Mutations in a minibinder against a Sporocytophaga 3-hydroxyacyl-ACP dehydratase

The binder covered a surface of the dehydratase made up of a helix, an exposed strand edge and neighbouring loops. All structures were modelled rather than measured, and computation alone judged whether mutations strengthened, weakened or maintained binding.

Target sequence: MVDKLLYSDDAKTISGLTIKEDNIFSYNGYFREPGLVENMAQTAALRMGYEINRQKSDINGDLKGAPVGYIGAIKGLKIHSLPPIQSELITEVRFENEVMGVLLIKAFCTCNGNAVAECEMKIFVKKD

Starting binder, 90 residues: DVFRRLVDRFERMSPAEKRQFYLEKRDLWQELLDVARANGGELDDFFLRDPDGRVRGLRVRGPNMDNPAVQARLQRLARQLAEHAVVFFN

Folding the sequences together gives this model.
């Protein structure tokens, strides 16, 4: 549920997603709430430094694709609106804390400058 | 541990199985949100799994959230959703 990485540093990661009609989370012309939750979580997982630089490993063909994690907790989930088909969803994740492989993040989704969704999450990420 | 087990299971899935996994995740989330909203609830905390892998359930606040049947349905959905907690990039 993420098309592109727009920005990443130690404090935040920003992703982009073009909402397509055939996306499994799109329904009746809109990207639905379950898709927003997944998008925020996948944006948090993008922060792992190796996935941006993984092009070297993909060129070699030896390593698996993007990293996998899981959602341990979600707090304060608010969905203000749903993005329509053909719109661009912009998601910013800010990293509040990381302790022993557990990321505490705050996520904000916007579409055309309007608030779409927000939450806090704890993400457990596989480290190899 | 639970994290490794969930990740290993997901990584062994075929493309068709991964699509079904996400469809189930979608349906579980949608039902959970719909049940909460229909009962005037706001989701405050989801604890799909804590760091030791235990499912803790969820806390929901709202006027009809003390109803035992509503709570039982929400907790069942949260437990099912915890089995779909894996995040994957496509």
């Amino acid at each position: 549920m993420v098309d592109k990485l727009l920005y990443s540093d130690d404090a935040k990661t920003i992703s982009g997603l073009t909402i397509k009609e055939d996306n499994i989370f799109s329904y009746n012309g809109y990207f639905r709430e379950p898709g927003l939750v997944e998008n925020m979580a996948q944006t948090a997982a993008l922060r792992m430094g190796y996935e941006i630089n993984r092009q070297k490993s993909d060129i070699n063909g030896d390593l698996k694709g993007a990293p996998v994690g899981y959602i341990g907790a979600i707090k304060g989930l608010k969905i203000h609106s749903l993005p329509p088909i053909q719109s661009e969803l912009i998601t910013e994740v800010r990293f509040e804390n990381e302790v022993m492989g557990v990321l505490l993040i705050k996520a904000f989704c916007t579409c055309n400058g309007n608030a779409v969704a927000e939450c806090e999450m704890k993400i457990f990420v596989k480290k190899d | 541990d639970v994290f490794r087990r969930l990740v290993d299971r997901f990584e062994r899935m075929s493309p068709a199985e991964k699509r079904q996994f996400y469809l189930e995740k979608r349906d579980l989330w949608q039902e959970l949100l719909d049940v909460a909203r229909a009962n005037g609830g706001e989701l405050d905390d989801f604890f799909l799994r804590d760091p030791d892998g235990r499912v803790r359930g969820l806390r929901v606040r709202g006027p009809n959230m003390d109803n035992p049947a509503v709570q039982a349905r929400l907790q069942r959905l949260a437990r099912q959703l915890a089995e779909h907690a894996v995040v994957f990039f496509n």

The binder's first helix lay against target V68–Y70 and K126, and its second against target I24, F25 and E33–E38. Its first strand and the following loop paired with target G72–I74, while its tail reached target A41–L46. Each variant was built on, and compared with, the incumbent, the best design so far. Mutations always refer to the binder.

(1) V7D, Q30E and F88W replaced residues that touched, respectively, target V68 and K126, target P34, and target Q42 and V68. Predicted affinity fell. D7 formed a salt bridge with target K126 and E30 a hydrogen bond with target Y27, but W88 lost the backbone hydrogen bond to Q42 and the V68 contact. Those losses may have outweighed the new bonds, although no mutation was tested alone.

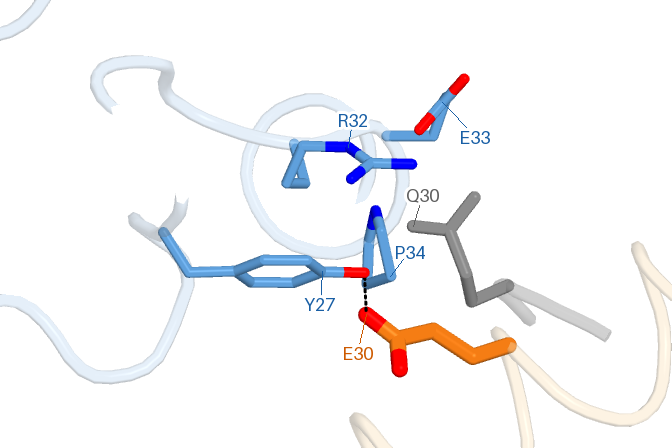
Q30E beside target Y27, R32, E33 and P34, with the old side chain gray, the new one orange and target residues blue. In every panel, a dashed line is a polar contact in that particular model; the text counts only contacts that most of the models share.

(2) K25R, R26W, W29D and R49T came together. K25 had formed a salt bridge with target E38, R26 and R49 had bonded to the backbone of target I24 and G72, and W29 had covered target P34, V37 and I74. The predicted loss was large, and the binder could not be placed reliably. A carboxylate on that nonpolar patch was one plausible cause among several.

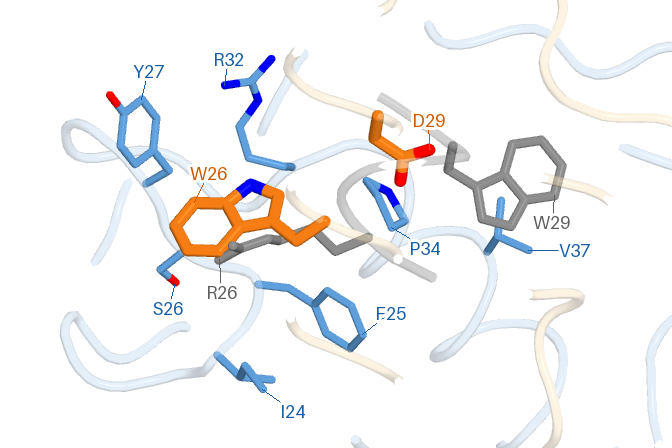
R26W and W29D near target I24, F25, P34 and V37.

(3) K25A alone removed the lysine paired with target E38. The variant ranked far lower, with no dependable binding geometry. Alanine has neither charge nor reach, so the result suggested that this ion pair helped anchor the second helix.

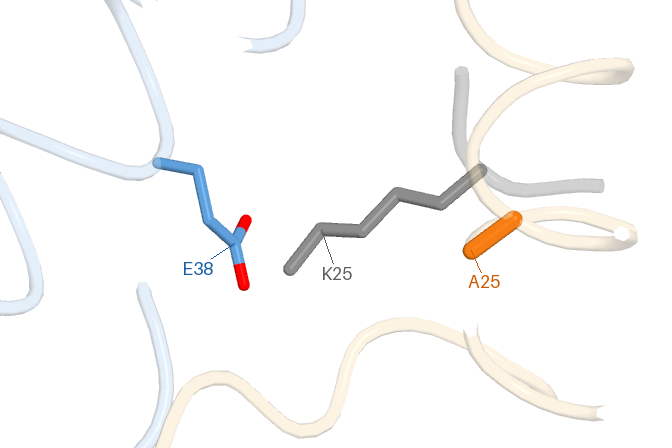
K25A opposite target E38.

(4) R37F replaced the arginine that formed a salt bridge with target E33. Predicted affinity was essentially unchanged, and the incumbent stayed. F37 made no lasting target contact, and the bridge from binder E11 to target K126 also disappeared. Both ion pairs seemed dispensable in this setting.

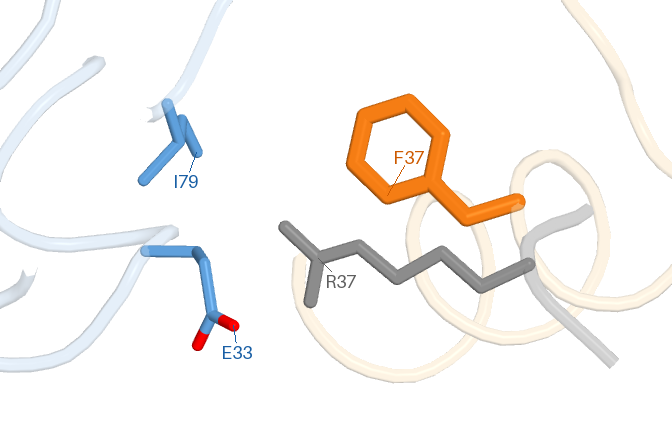
R37F near target E33 and I79.

(5) L33F, F46L and F88S altered residues resting on target E33, I74 and V68, respectively. The modelled interaction got stronger, and all three were carried forward. F33 extended to target V37, L77 and I79, L46 and S88 kept their backbone bonds to target I74 and Q42, and binder D44 gained one to target L77. The ring's wider nonpolar contact was a likely contributor, though not isolated.

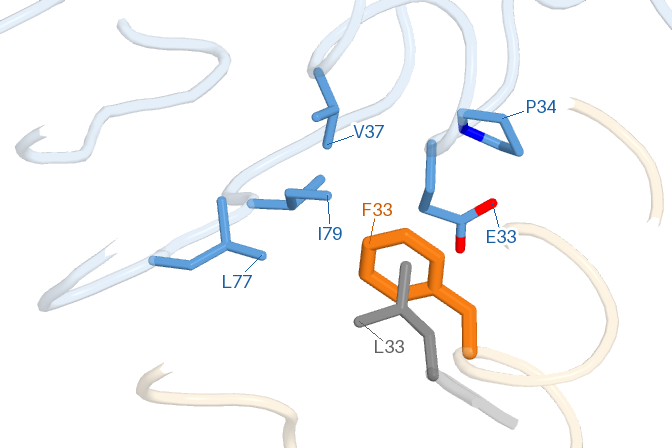
L33F among target E33, P34, V37, L77 and I79.

(6) E11I, K25I, F33Q and D34A were combined. E11 and K25 had paired with target K126 and E38, F33 had occupied the patch around target L77, and D34 had grazed target R32. Predicted affinity fell sharply, and no trustworthy complex emerged. Losing K25 could have sufficed, as in variant 3, and polar glutamine probably suited the patch poorly.

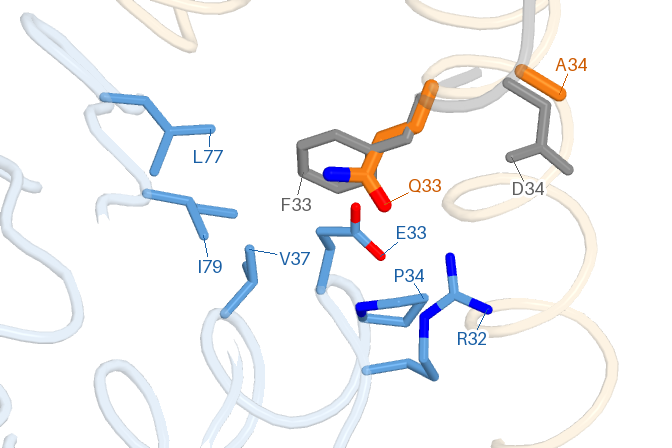
F33Q and D34A laid onto the earlier design's pose, near target R32, E33, V37, L77 and I79.

(7) W29L shrank the side chain covering target P34, V37 and I74. The variant ranked about level and was not adopted. Leucine still touched P34 and V37, suggesting that a smaller nonpolar group was adequate.

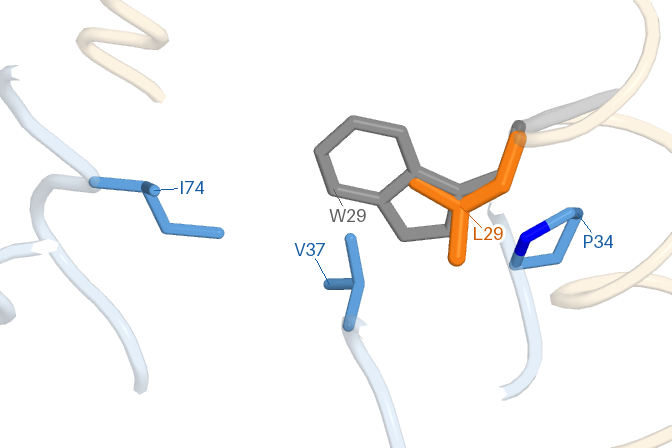
W29L against target P34, V37 and I74.

(8) Q30H changed a glutamine that leaned on target P34. Predicted affinity was lower. H30 kept that contact and added target R32, but binder F33 lost touch with target V37. The stiffer ring may have disturbed the neighbouring packing.

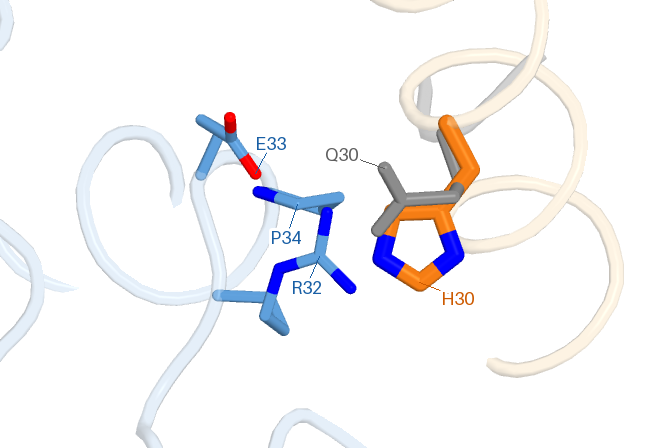
Q30H beside target R32, E33 and P34.

(9) K25S, D45F, V87I and N90Q were introduced together. K25 had paired with target E38, D45 had contacted target K75 and G76, V87 had nestled among target A41, Q42 and I71, and N90 had brushed target A66. The modelled interaction became much weaker. F45 reached target I74 and I87 kept the backbone bond to target G69, but S25 and Q90 had no stable partners. The missing lysine was again the leading suspect.

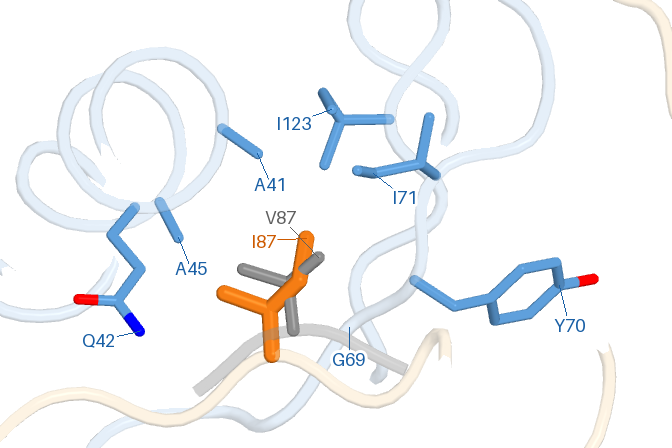
V87I near target A41, Q42, G69, Y70 and I71.

(10) R37N shortened the arginine that bridged to target E33 and lay near the positive target R32. A large predicted loss followed, with no reliable placement. The lost bridge was an insufficient explanation, since R37F had been tolerated in the starting design. Asparagine's low helix propensity or the changed background may have mattered.

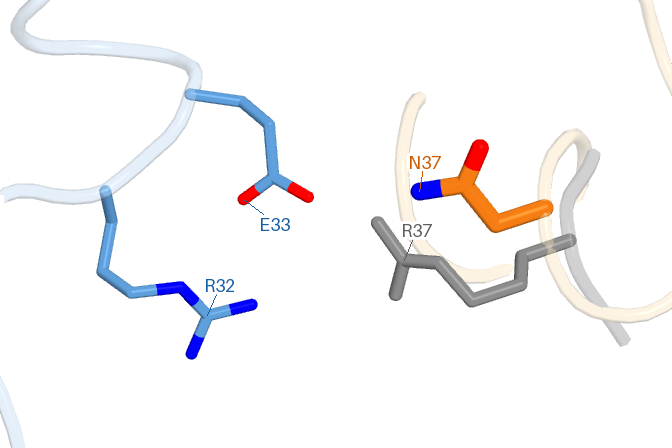
R37N laid onto the earlier design's pose, near target R32 and E33.

(11) V7I, D45E, A85M and F89A replaced residues touching, respectively, target V68, target K75 and G76, target Y70 and I71, and target L46 and A66. Predicted affinity rose, and this variant became the incumbent. I7 spread across target V68–Y70 and K126, and A89 settled against target A45 and L46. M85 kept its predecessor's partners, while E45 retained only K75. A closer nonpolar fit may have helped, but individual contributions were unresolved.

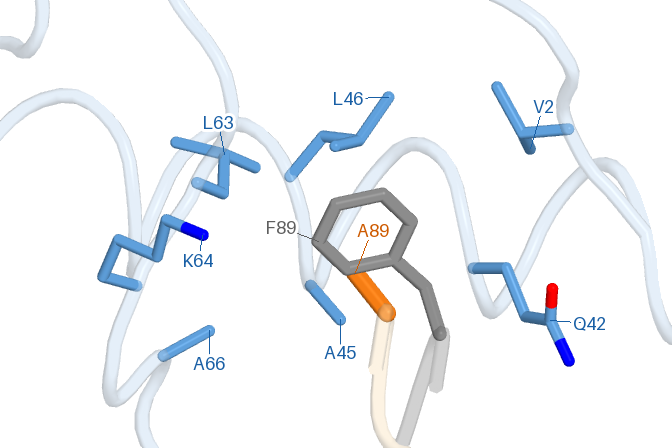
F89A near target Q42, A45, L46 and A66.

(12) L46E put a charge on a strand residue whose backbone bonded to target I74. Predicted affinity held roughly steady, and leucine was retained. The bond survived, as it had with phenylalanine and leucine, implying that this position contributed mainly through its backbone.

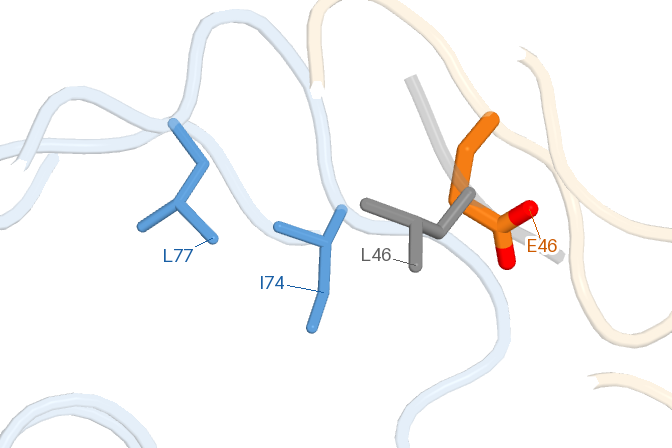
L46E beside target I74 and L77.

(13) I7L, L23R, V86F and S88F were tested jointly. I7 had contacted target V68–Y70 and K126, and L23 target I24, while V86 and S88 had only skimmed the surface around target V68. The variant ranked lower. L7 lost V68–Y70, R23 scarcely reached I24, and L7, F86 and F88 all met target P67. The added bulk may have displaced the first helix, which also lost its contact with target F124.

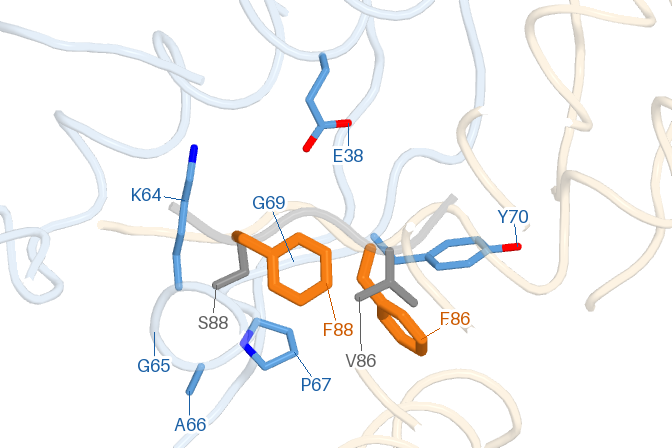
S88F and V86F near target A66, P67, G69 and Y70.

(14) Y22L replaced a tyrosine that rested against target E38. The result was a predicted gain, and the mutation was kept. L22 touched target I24 and F25 as well as E38. The compact, branched side chain apparently fitted this hydrophobic loop better than the long phenol.

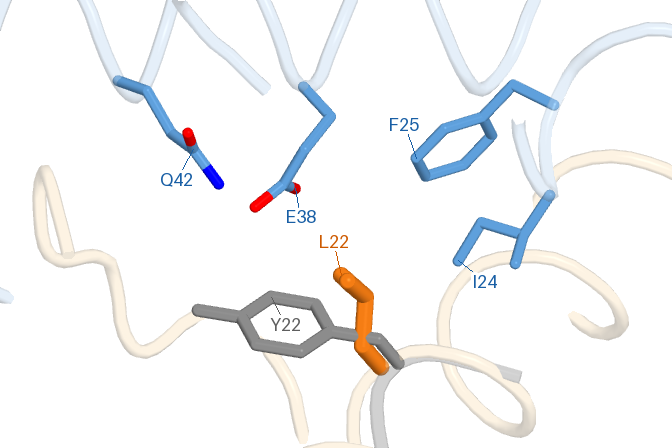
Y22L beside target I24, F25, E38 and Q42.

(15) F3Y, W29L and L48P were combined. F3 had touched target Y70 and F124, W29 had covered target P34, V37 and I74, and L48 had made a backbone bond with target G72. The modelled interaction was about as strong, so the incumbent remained. Y3 kept both partners and L29 only P34. P48, which has no amide hydrogen, lost the bond to G72. The contacts did not clearly explain this tolerance.

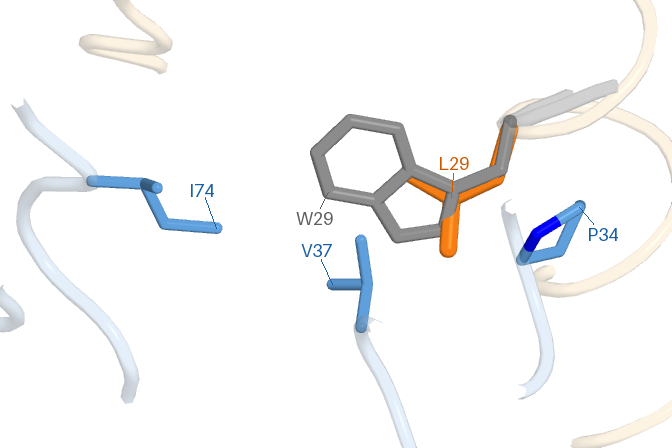
W29L with target P34, V37 and I74.

(16) R4Q neutralised an arginine that lay against target K126 and bonded to the backbone of target K127. Predicted affinity scarcely moved, and the mutation was not taken up. Q4 kept only the K126 contact, so relief from charge repulsion may have offset the lost bond.

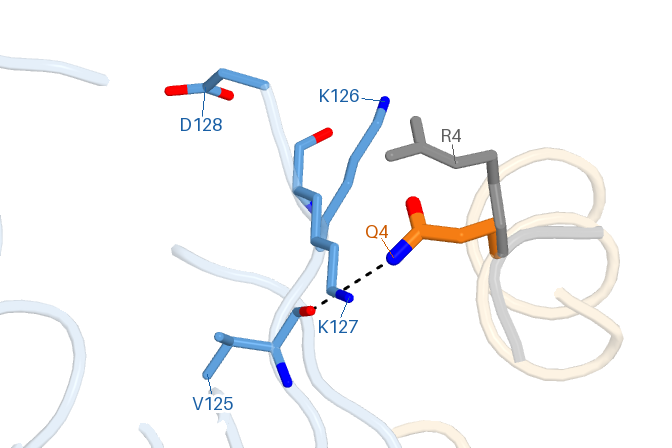
R4Q beside target V125, K126, K127 and D128.

The best design was variant 14, carrying V7I, Y22L, L33F, D45E, F46L, A85M, F88S and F89A. It ranked far higher than the start, with a confidently predicted interface.

Final binder: DVFRRLIDRFERMSPAEKRQFLLEKRDLWQELFDVARANGGELDELFLRDPDGRVRGLRVRGPNMDNPAVQARLQRLARQLAEHMVVSAN

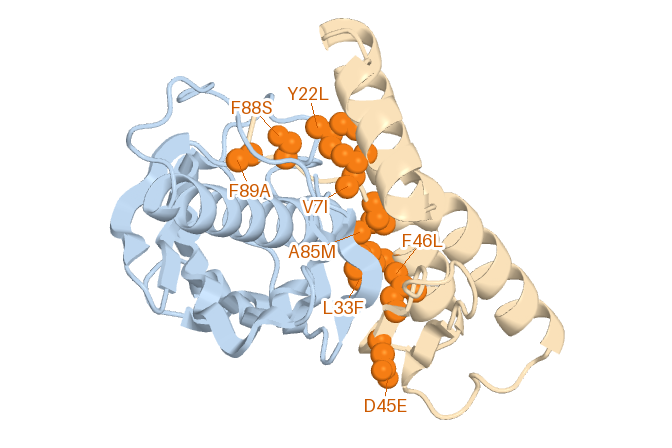
The final complex, with the target pale blue, the binder pale orange and side chains that differ from the start as orange spheres.

The predictions favored, most consistently, lysine at binder position 25 opposite target E38: every variant that replaced it ranked far lower. They also favored nonpolar side chains along the second helix, with leucine at 22 against target I24 and F25, and tryptophan or leucine at 29 over target P34. Phenylalanine at 33 against target V37, L77 and I79, isoleucine at 7 against target V68–Y70, methionine at 85 and small residues at 88 and 89 were supported only in combination with other mutations.

Backbone hydrogen bonds from binder positions 44, 46, 48, 85 and 87 held the target edge from G69 to L77, and position 46 accepted aromatic, aliphatic or acidic side chains. The predictions argued against histidine at 30 and asparagine at 37 and, less directly, against aspartate at 29 and added bulk at 86 and 88.